Mutating a nanobody against a Pedobacter lipocalin-like protein

The target is a lipocalin-like domain-containing protein from Pedobacter: MKKTLLIIFVAIGIHAQAQNKSLDQKLIGKWKAISKIEIEKTNGEVSETEKELYKAGEKSYEFTKKNTVIISQGYGKHKEELPAFSQANKLFLGKDNKNKTPYIVSFGQGKVKLLKTETKTKKGKNIVETEEVILIQ

The starting nanobody, numbered sequentially along its chain, is: QVQLVESGGGLVRTGGSLRLSCAASGSILSKYRVKWYRQAPGLQREWIATIRSKGKAYYASSVEGRFTGSRENEETVYLYLNNLEPEDTAVYYCEVLDAEDGGFYWGQGTQVTVSS

All structures and binding outcomes here are computed predictions, and none comes from an experiment.

Trial 1 introduces K31V and L97I, which sharply lower the predicted affinity. In the parent sequence, K31 only grazes target T49 and E50, while L97 in CDR3 rests against target E52 and L53. The variant cannot be placed reliably on the target, so its contacts cannot tell us which mutation is responsible. Neither is kept.

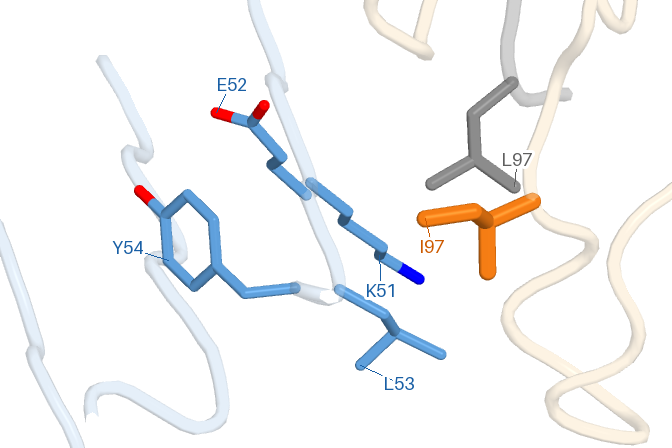
L97I beside target K51, E52, L53 and Y54, with the old side chain gray, the new one orange and target residues blue. The close-ups each come from a single predicted structure, whose polar contacts are dashed; only those that persist from model to model count as bonds in the text.

In trial 2, the effect of S53G and Y58T on predicted binding is strongly negative. In CDR2, S53 hydrogen bonds to target E50 and Y58 lies against target Q73. Glycine removes a hydroxyl and threonine gives up an aromatic ring, and either loss could explain why no convincing binding mode emerges. The parent sequence stays.

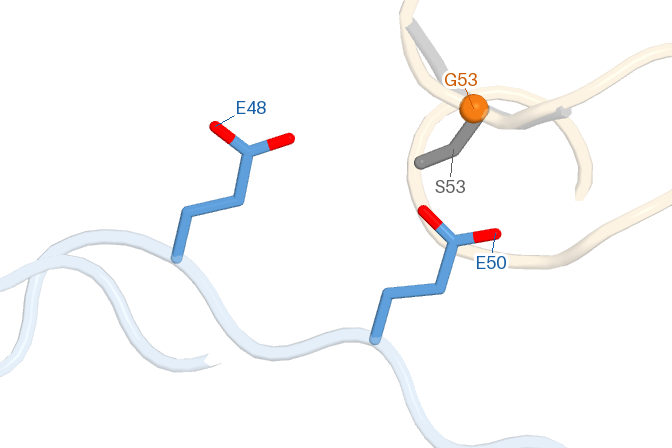
S53G near target E48 and E50, with the variant overlaid on the parent pose.

Trial 3 evaluates R52N with L97K, which badly hurts modelled binding. Binder R52 forms a salt bridge with target E38 that asparagine cannot make, and lysine puts a charge where L97 meets target L53. Both are plausible costs, but the variant's placement is too uncertain to separate them, and the pair is dropped.

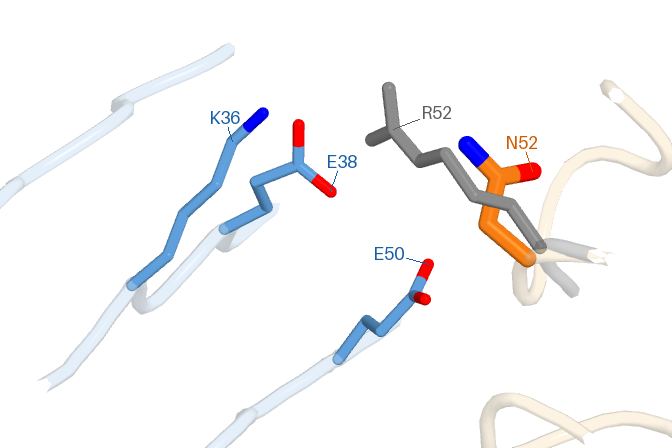
R52N overlaid on the parent pose, with target K36, E38 and E50.

For trial 4, the mutations are Y32T and Y58W, and the prediction is a large improvement over the parent sequence. Binder Y32 has no consistent partner, whereas threonine just reaches target E50. Tryptophan keeps the tyrosine's contact with target Q73 and extends to H78, while binder F104 picks up target L53. Broader aromatic packing is an attractive explanation, though the smaller residue at 32 may matter too. Both mutations carry forward.

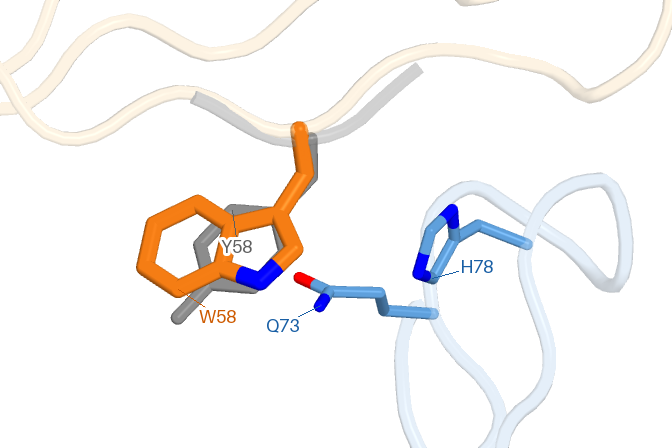
Y58W with target Q73 and H78.

Once R52P and W58Y are introduced in trial 5, the predicted interaction weakens greatly. Binder R52 by now pairs with target E38 and E50, and proline trades those salt bridges for a glancing contact with E50. The restored tyrosine still reaches target Q73 and H78, even hydrogen bonding to Q73. That casts suspicion on the proline, perhaps through its constraint on the CDR2 backbone, but does not clear the tyrosine. R52 and W58 remain.

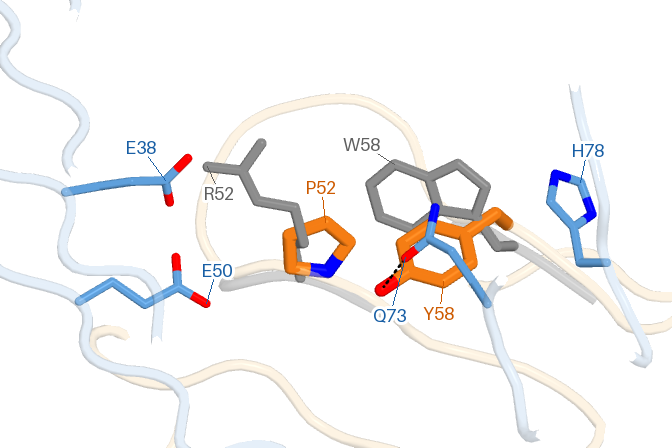
W58Y and R52P among target E38, E50, Q73 and H78.

The bottom line on trial 6, K31V with R33P, is improved predicted binding. Position 31 goes from brushing target T49 to making a main-chain hydrogen bond with the backbone of target K51. Proline gives up the arginine's salt bridge to target E52 but lies against both E50 and E52, and binder T32 now also bonds to the K51 backbone. Together the mutations seem to seat CDR1 better along this target strand. Both join the parent sequence.

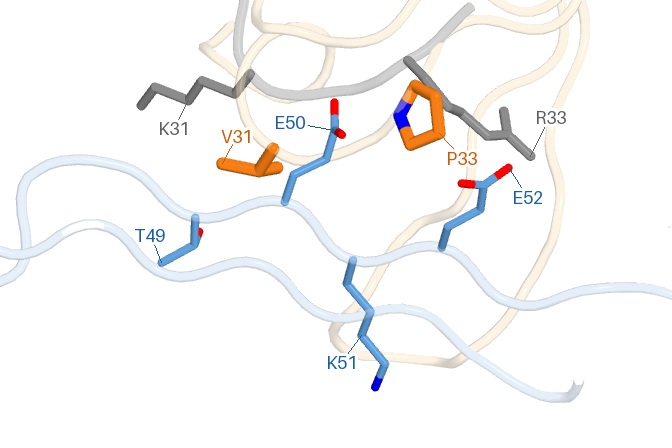
R33P and K31V alongside target T49, E50, K51 and E52.

Introducing T32Y and P33K in trial 7 steeply lowers the expected affinity. These replace the threonine that bonds to the target K51 backbone and the proline that sits on target E50 and E52. The variant finds no dependable pose, possibly because longer side chains spoil the close fit of CDR1, and it is set aside.

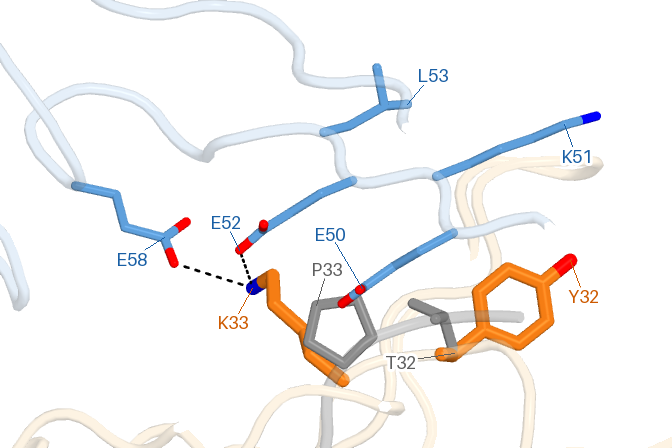
P33K and T32Y near target E50, K51, E52 and L53.

The computed effect of T32S and R52Q in trial 8 is roughly neutral. Serine loses the hydrogen bond to target K51, and glutamine stays against target E50 without the salt bridges to E38 and E50. Neither kind of bond therefore looks indispensable. Removing the arginine also removes a positive charge near target K36, which may offset the losses. The parent sequence is retained.

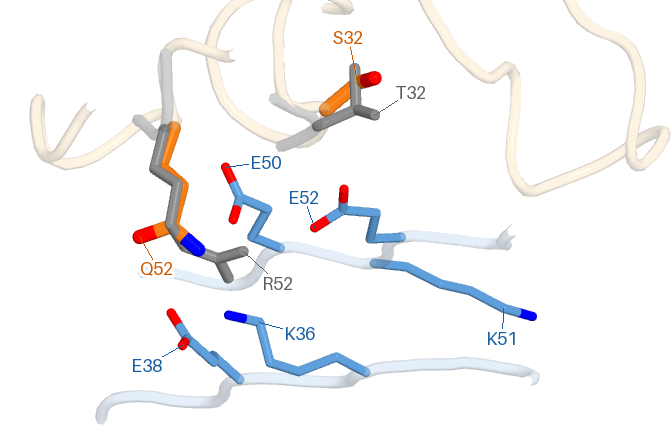
R52Q and T32S with target K36, E38, E50 and K51.

Trial 9 tests S30Q with L97V, which neither helps nor hurts predicted binding appreciably. Either residue at binder position 30 only skims target T49. Valine lets go of target K51 and E52 but holds on to L53, suggesting that this hydrophobic contact is the more useful part of the leucine's packing. Neither mutation is adopted.

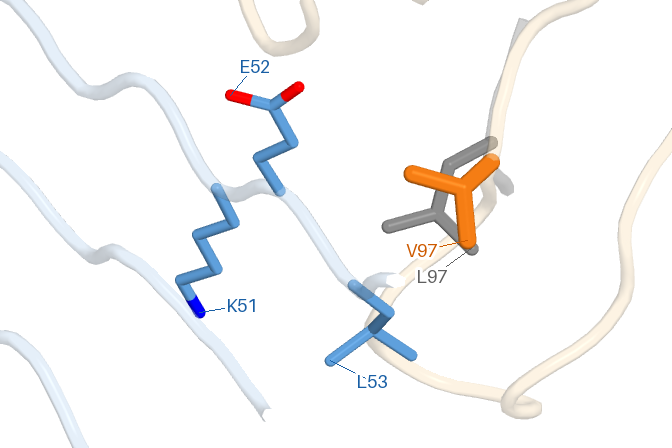
L97V beside target K51, E52 and L53.

Trial 10 pairs T32Y with L97E, and predicted binding is much weaker than for the parent sequence. Tyrosine leans on target K51 instead of bonding to its backbone, and glutamate keeps only the contact with target L53, an unpromising neighbor for a carboxylate. Farther off, binder K54 loses its salt bridges to target E40 and E48, hinting at a wider shift. Either mutation could be responsible, and both are discarded.

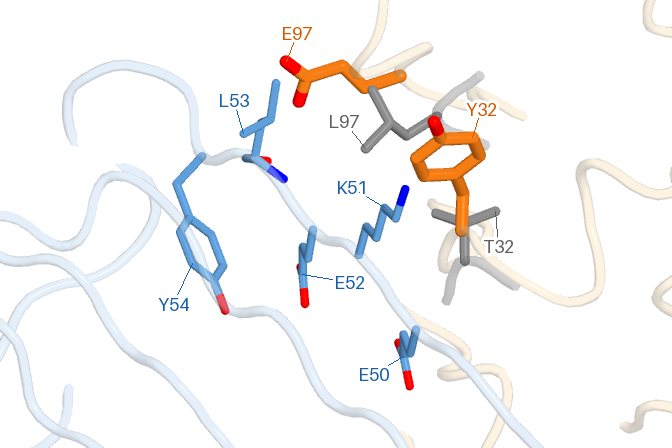
L97E and T32Y along target E50 through Y54.

With P33F and W58M in place in trial 11, the modelled interaction weakens severely. Local contacts do little to explain this: phenylalanine adds target K51 to the proline's partners, and methionine still touches target Q73 and H78. Binder R52 disengages from target E38 and E50, but since trial 8 tolerates losing those salt bridges, this may be a symptom of altered seating. The parent sequence stands.

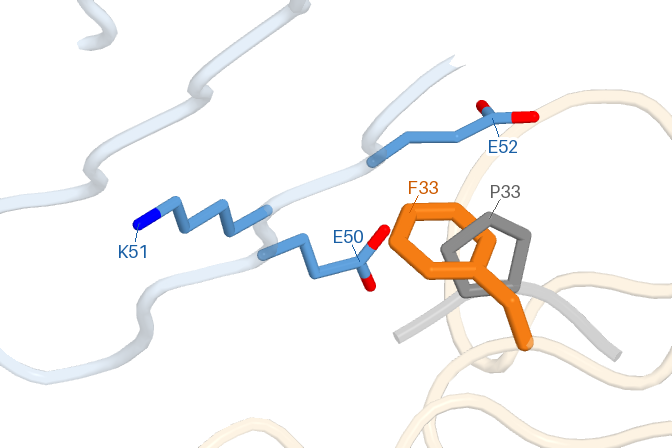
P33F with target E50, K51 and E52.

For A99P and G102E in trial 12, the upshot is better predicted binding. Proline rests on target K51 as alanine does. Where glycine hardly reaches target L53, glutamate lies against both K51 and L53 and forms a salt bridge with K51. That charge pairing is the visible gain, although proline may also contribute by stiffening CDR3. Both mutations carry forward.

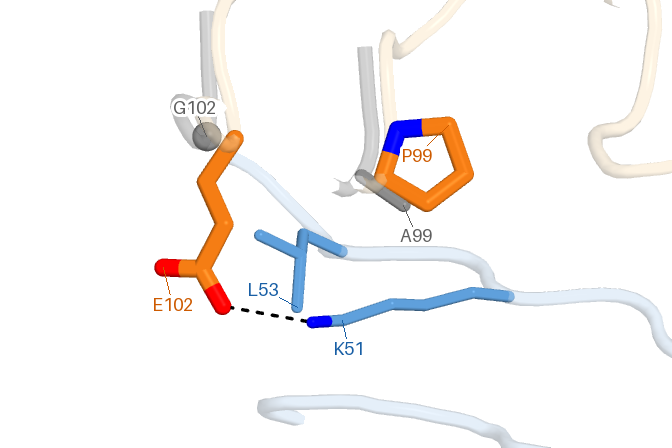
G102E and A99P beside target K51 and L53.

Trial 13 introduces P33K and E102W, which greatly reduce the computed affinity. Tryptophan reaches target I37 as well as K51 and L53, but forfeits the salt bridge. Lysine pairs with target E52 while approaching the like charge of target K36, and binder T32 loses its bond to the K51 backbone. The new contacts apparently do not repay these disturbances, so P33 and E102 stay.

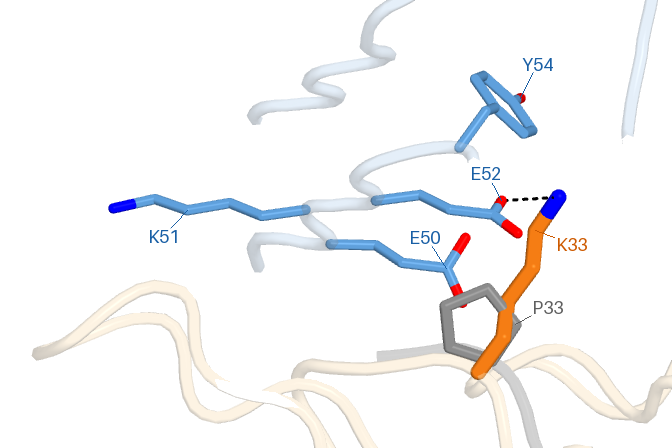
P33K near target E50, K51, E52 and Y54.

In trial 14, K35S and E102Y have a strongly negative effect on predicted binding. The pair removes the salt bridges from binder K35 to target E52 and E58, along with that from binder E102 to target K51. Lost charge complementarity is a reasonable guess, but there is no trustworthy pose to check it against. Neither mutation is kept.

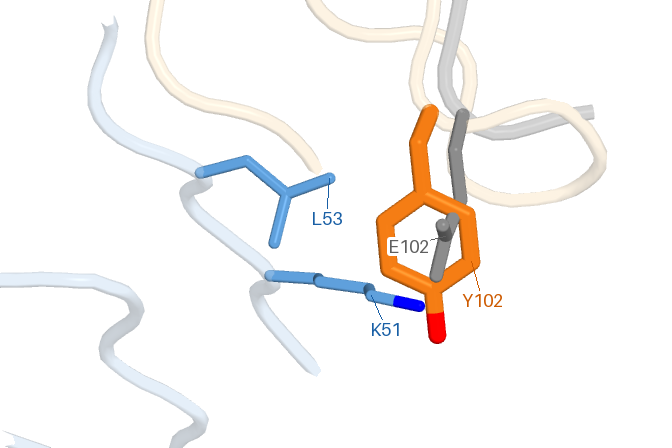
E102Y superimposed on the parent pose, with target K51 and L53.

Trial 15 evaluates P33E with L97F, which hurts expected binding substantially. Glutamate brings a negative charge close to target E52, and binder V31 loses its backbone bond to target K51. Phenylalanine retains the leucine's partners, target K51, E52 and L53. Repulsion and loss of the proline may unsettle CDR1, though the bulkier ring at 97 could also interfere. The parent sequence is unchanged.

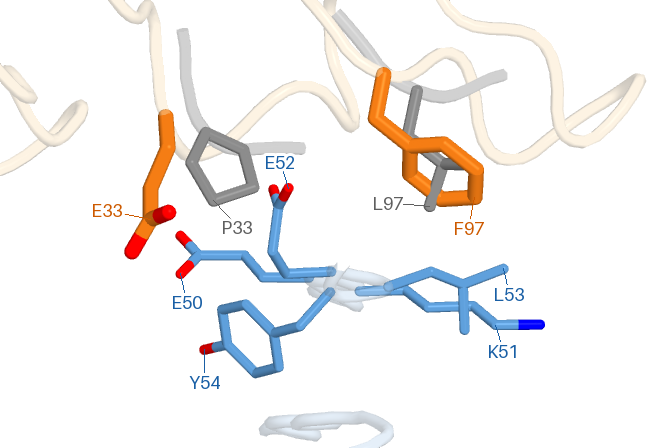
L97F and P33E along target E50 through Y54.

In trial 16, the mutations are S30G and Y59L, and predicted binding is about level with the parent sequence. Binder position 30 stays on the fringe of target T49. Position 59 bonds to target H78 through its backbone, which leucine can do as well as tyrosine. Binder S61 gains a hydrogen bond to the target K77 backbone without evident benefit, and the pair is not adopted.

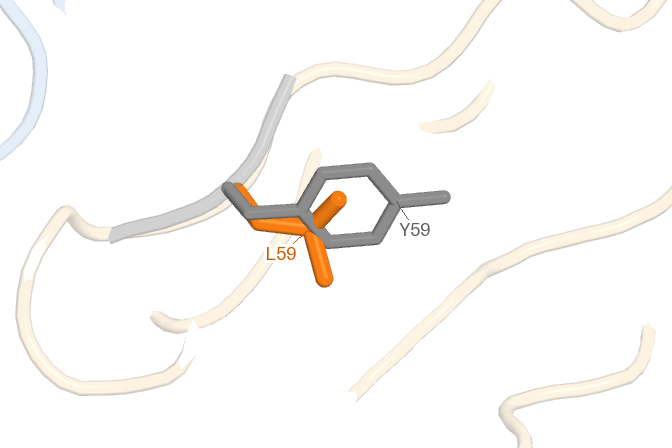
Y59L, with no target residue near enough to be drawn.

The best design is the one from trial 12, carrying K31V, Y32T, R33P, Y58W, A99P and G102E. Its interface is modelled with confidence, and it is predicted to bind far better than the starting nanobody.

Its sequence is: QVQLVESGGGLVRTGGSLRLSCAASGSILSVTPVKWYRQAPGLQREWIATIRSKGKAWYASSVEGRFTGSRENEETVYLYLNNLEPEDTAVYYCEVLDPEDEGFYWGQGTQVTVSS

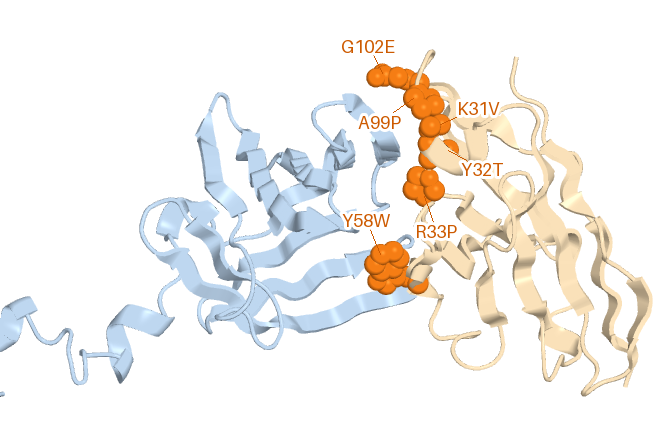
The whole final complex, with the target pale blue, the binder pale orange and side chains that differ from the start as orange spheres.

The predictions favor a binder that fits closely along the target strand from E50 to L53. In CDR1, that means a backbone hydrogen bond from V31, a small hydroxyl-bearing residue at 32 and proline at 33. In CDR3, it means leucine or valine at 97 against target L53, and P99 together with a glutamate at 102 that pairs with target K51. On the target patch from Q73 to H78, the favored design lays aromatic side chains, Y37, W47 and W58, supported by backbone bonds from positions 59 and 61.

Complementary polar groups complete the modelled interface: binder K35 faces target E52 and E58, binder K54 faces target E40, E48 and E129, binder E95 faces target K55, and binder S53 bonds to target E50. Binder positions 30 and 59 appear tolerant, and 52 accepts glutamine alongside T32S.

The predictions argue against tyrosine at 32, charged or bulky residues at 33, proline at 52, a charge at 97, aromatics at 102, and stripping back the side chains at 35, 53 or 58. Because every trial changes two residues, each of these preferences is an inference from paired mutations.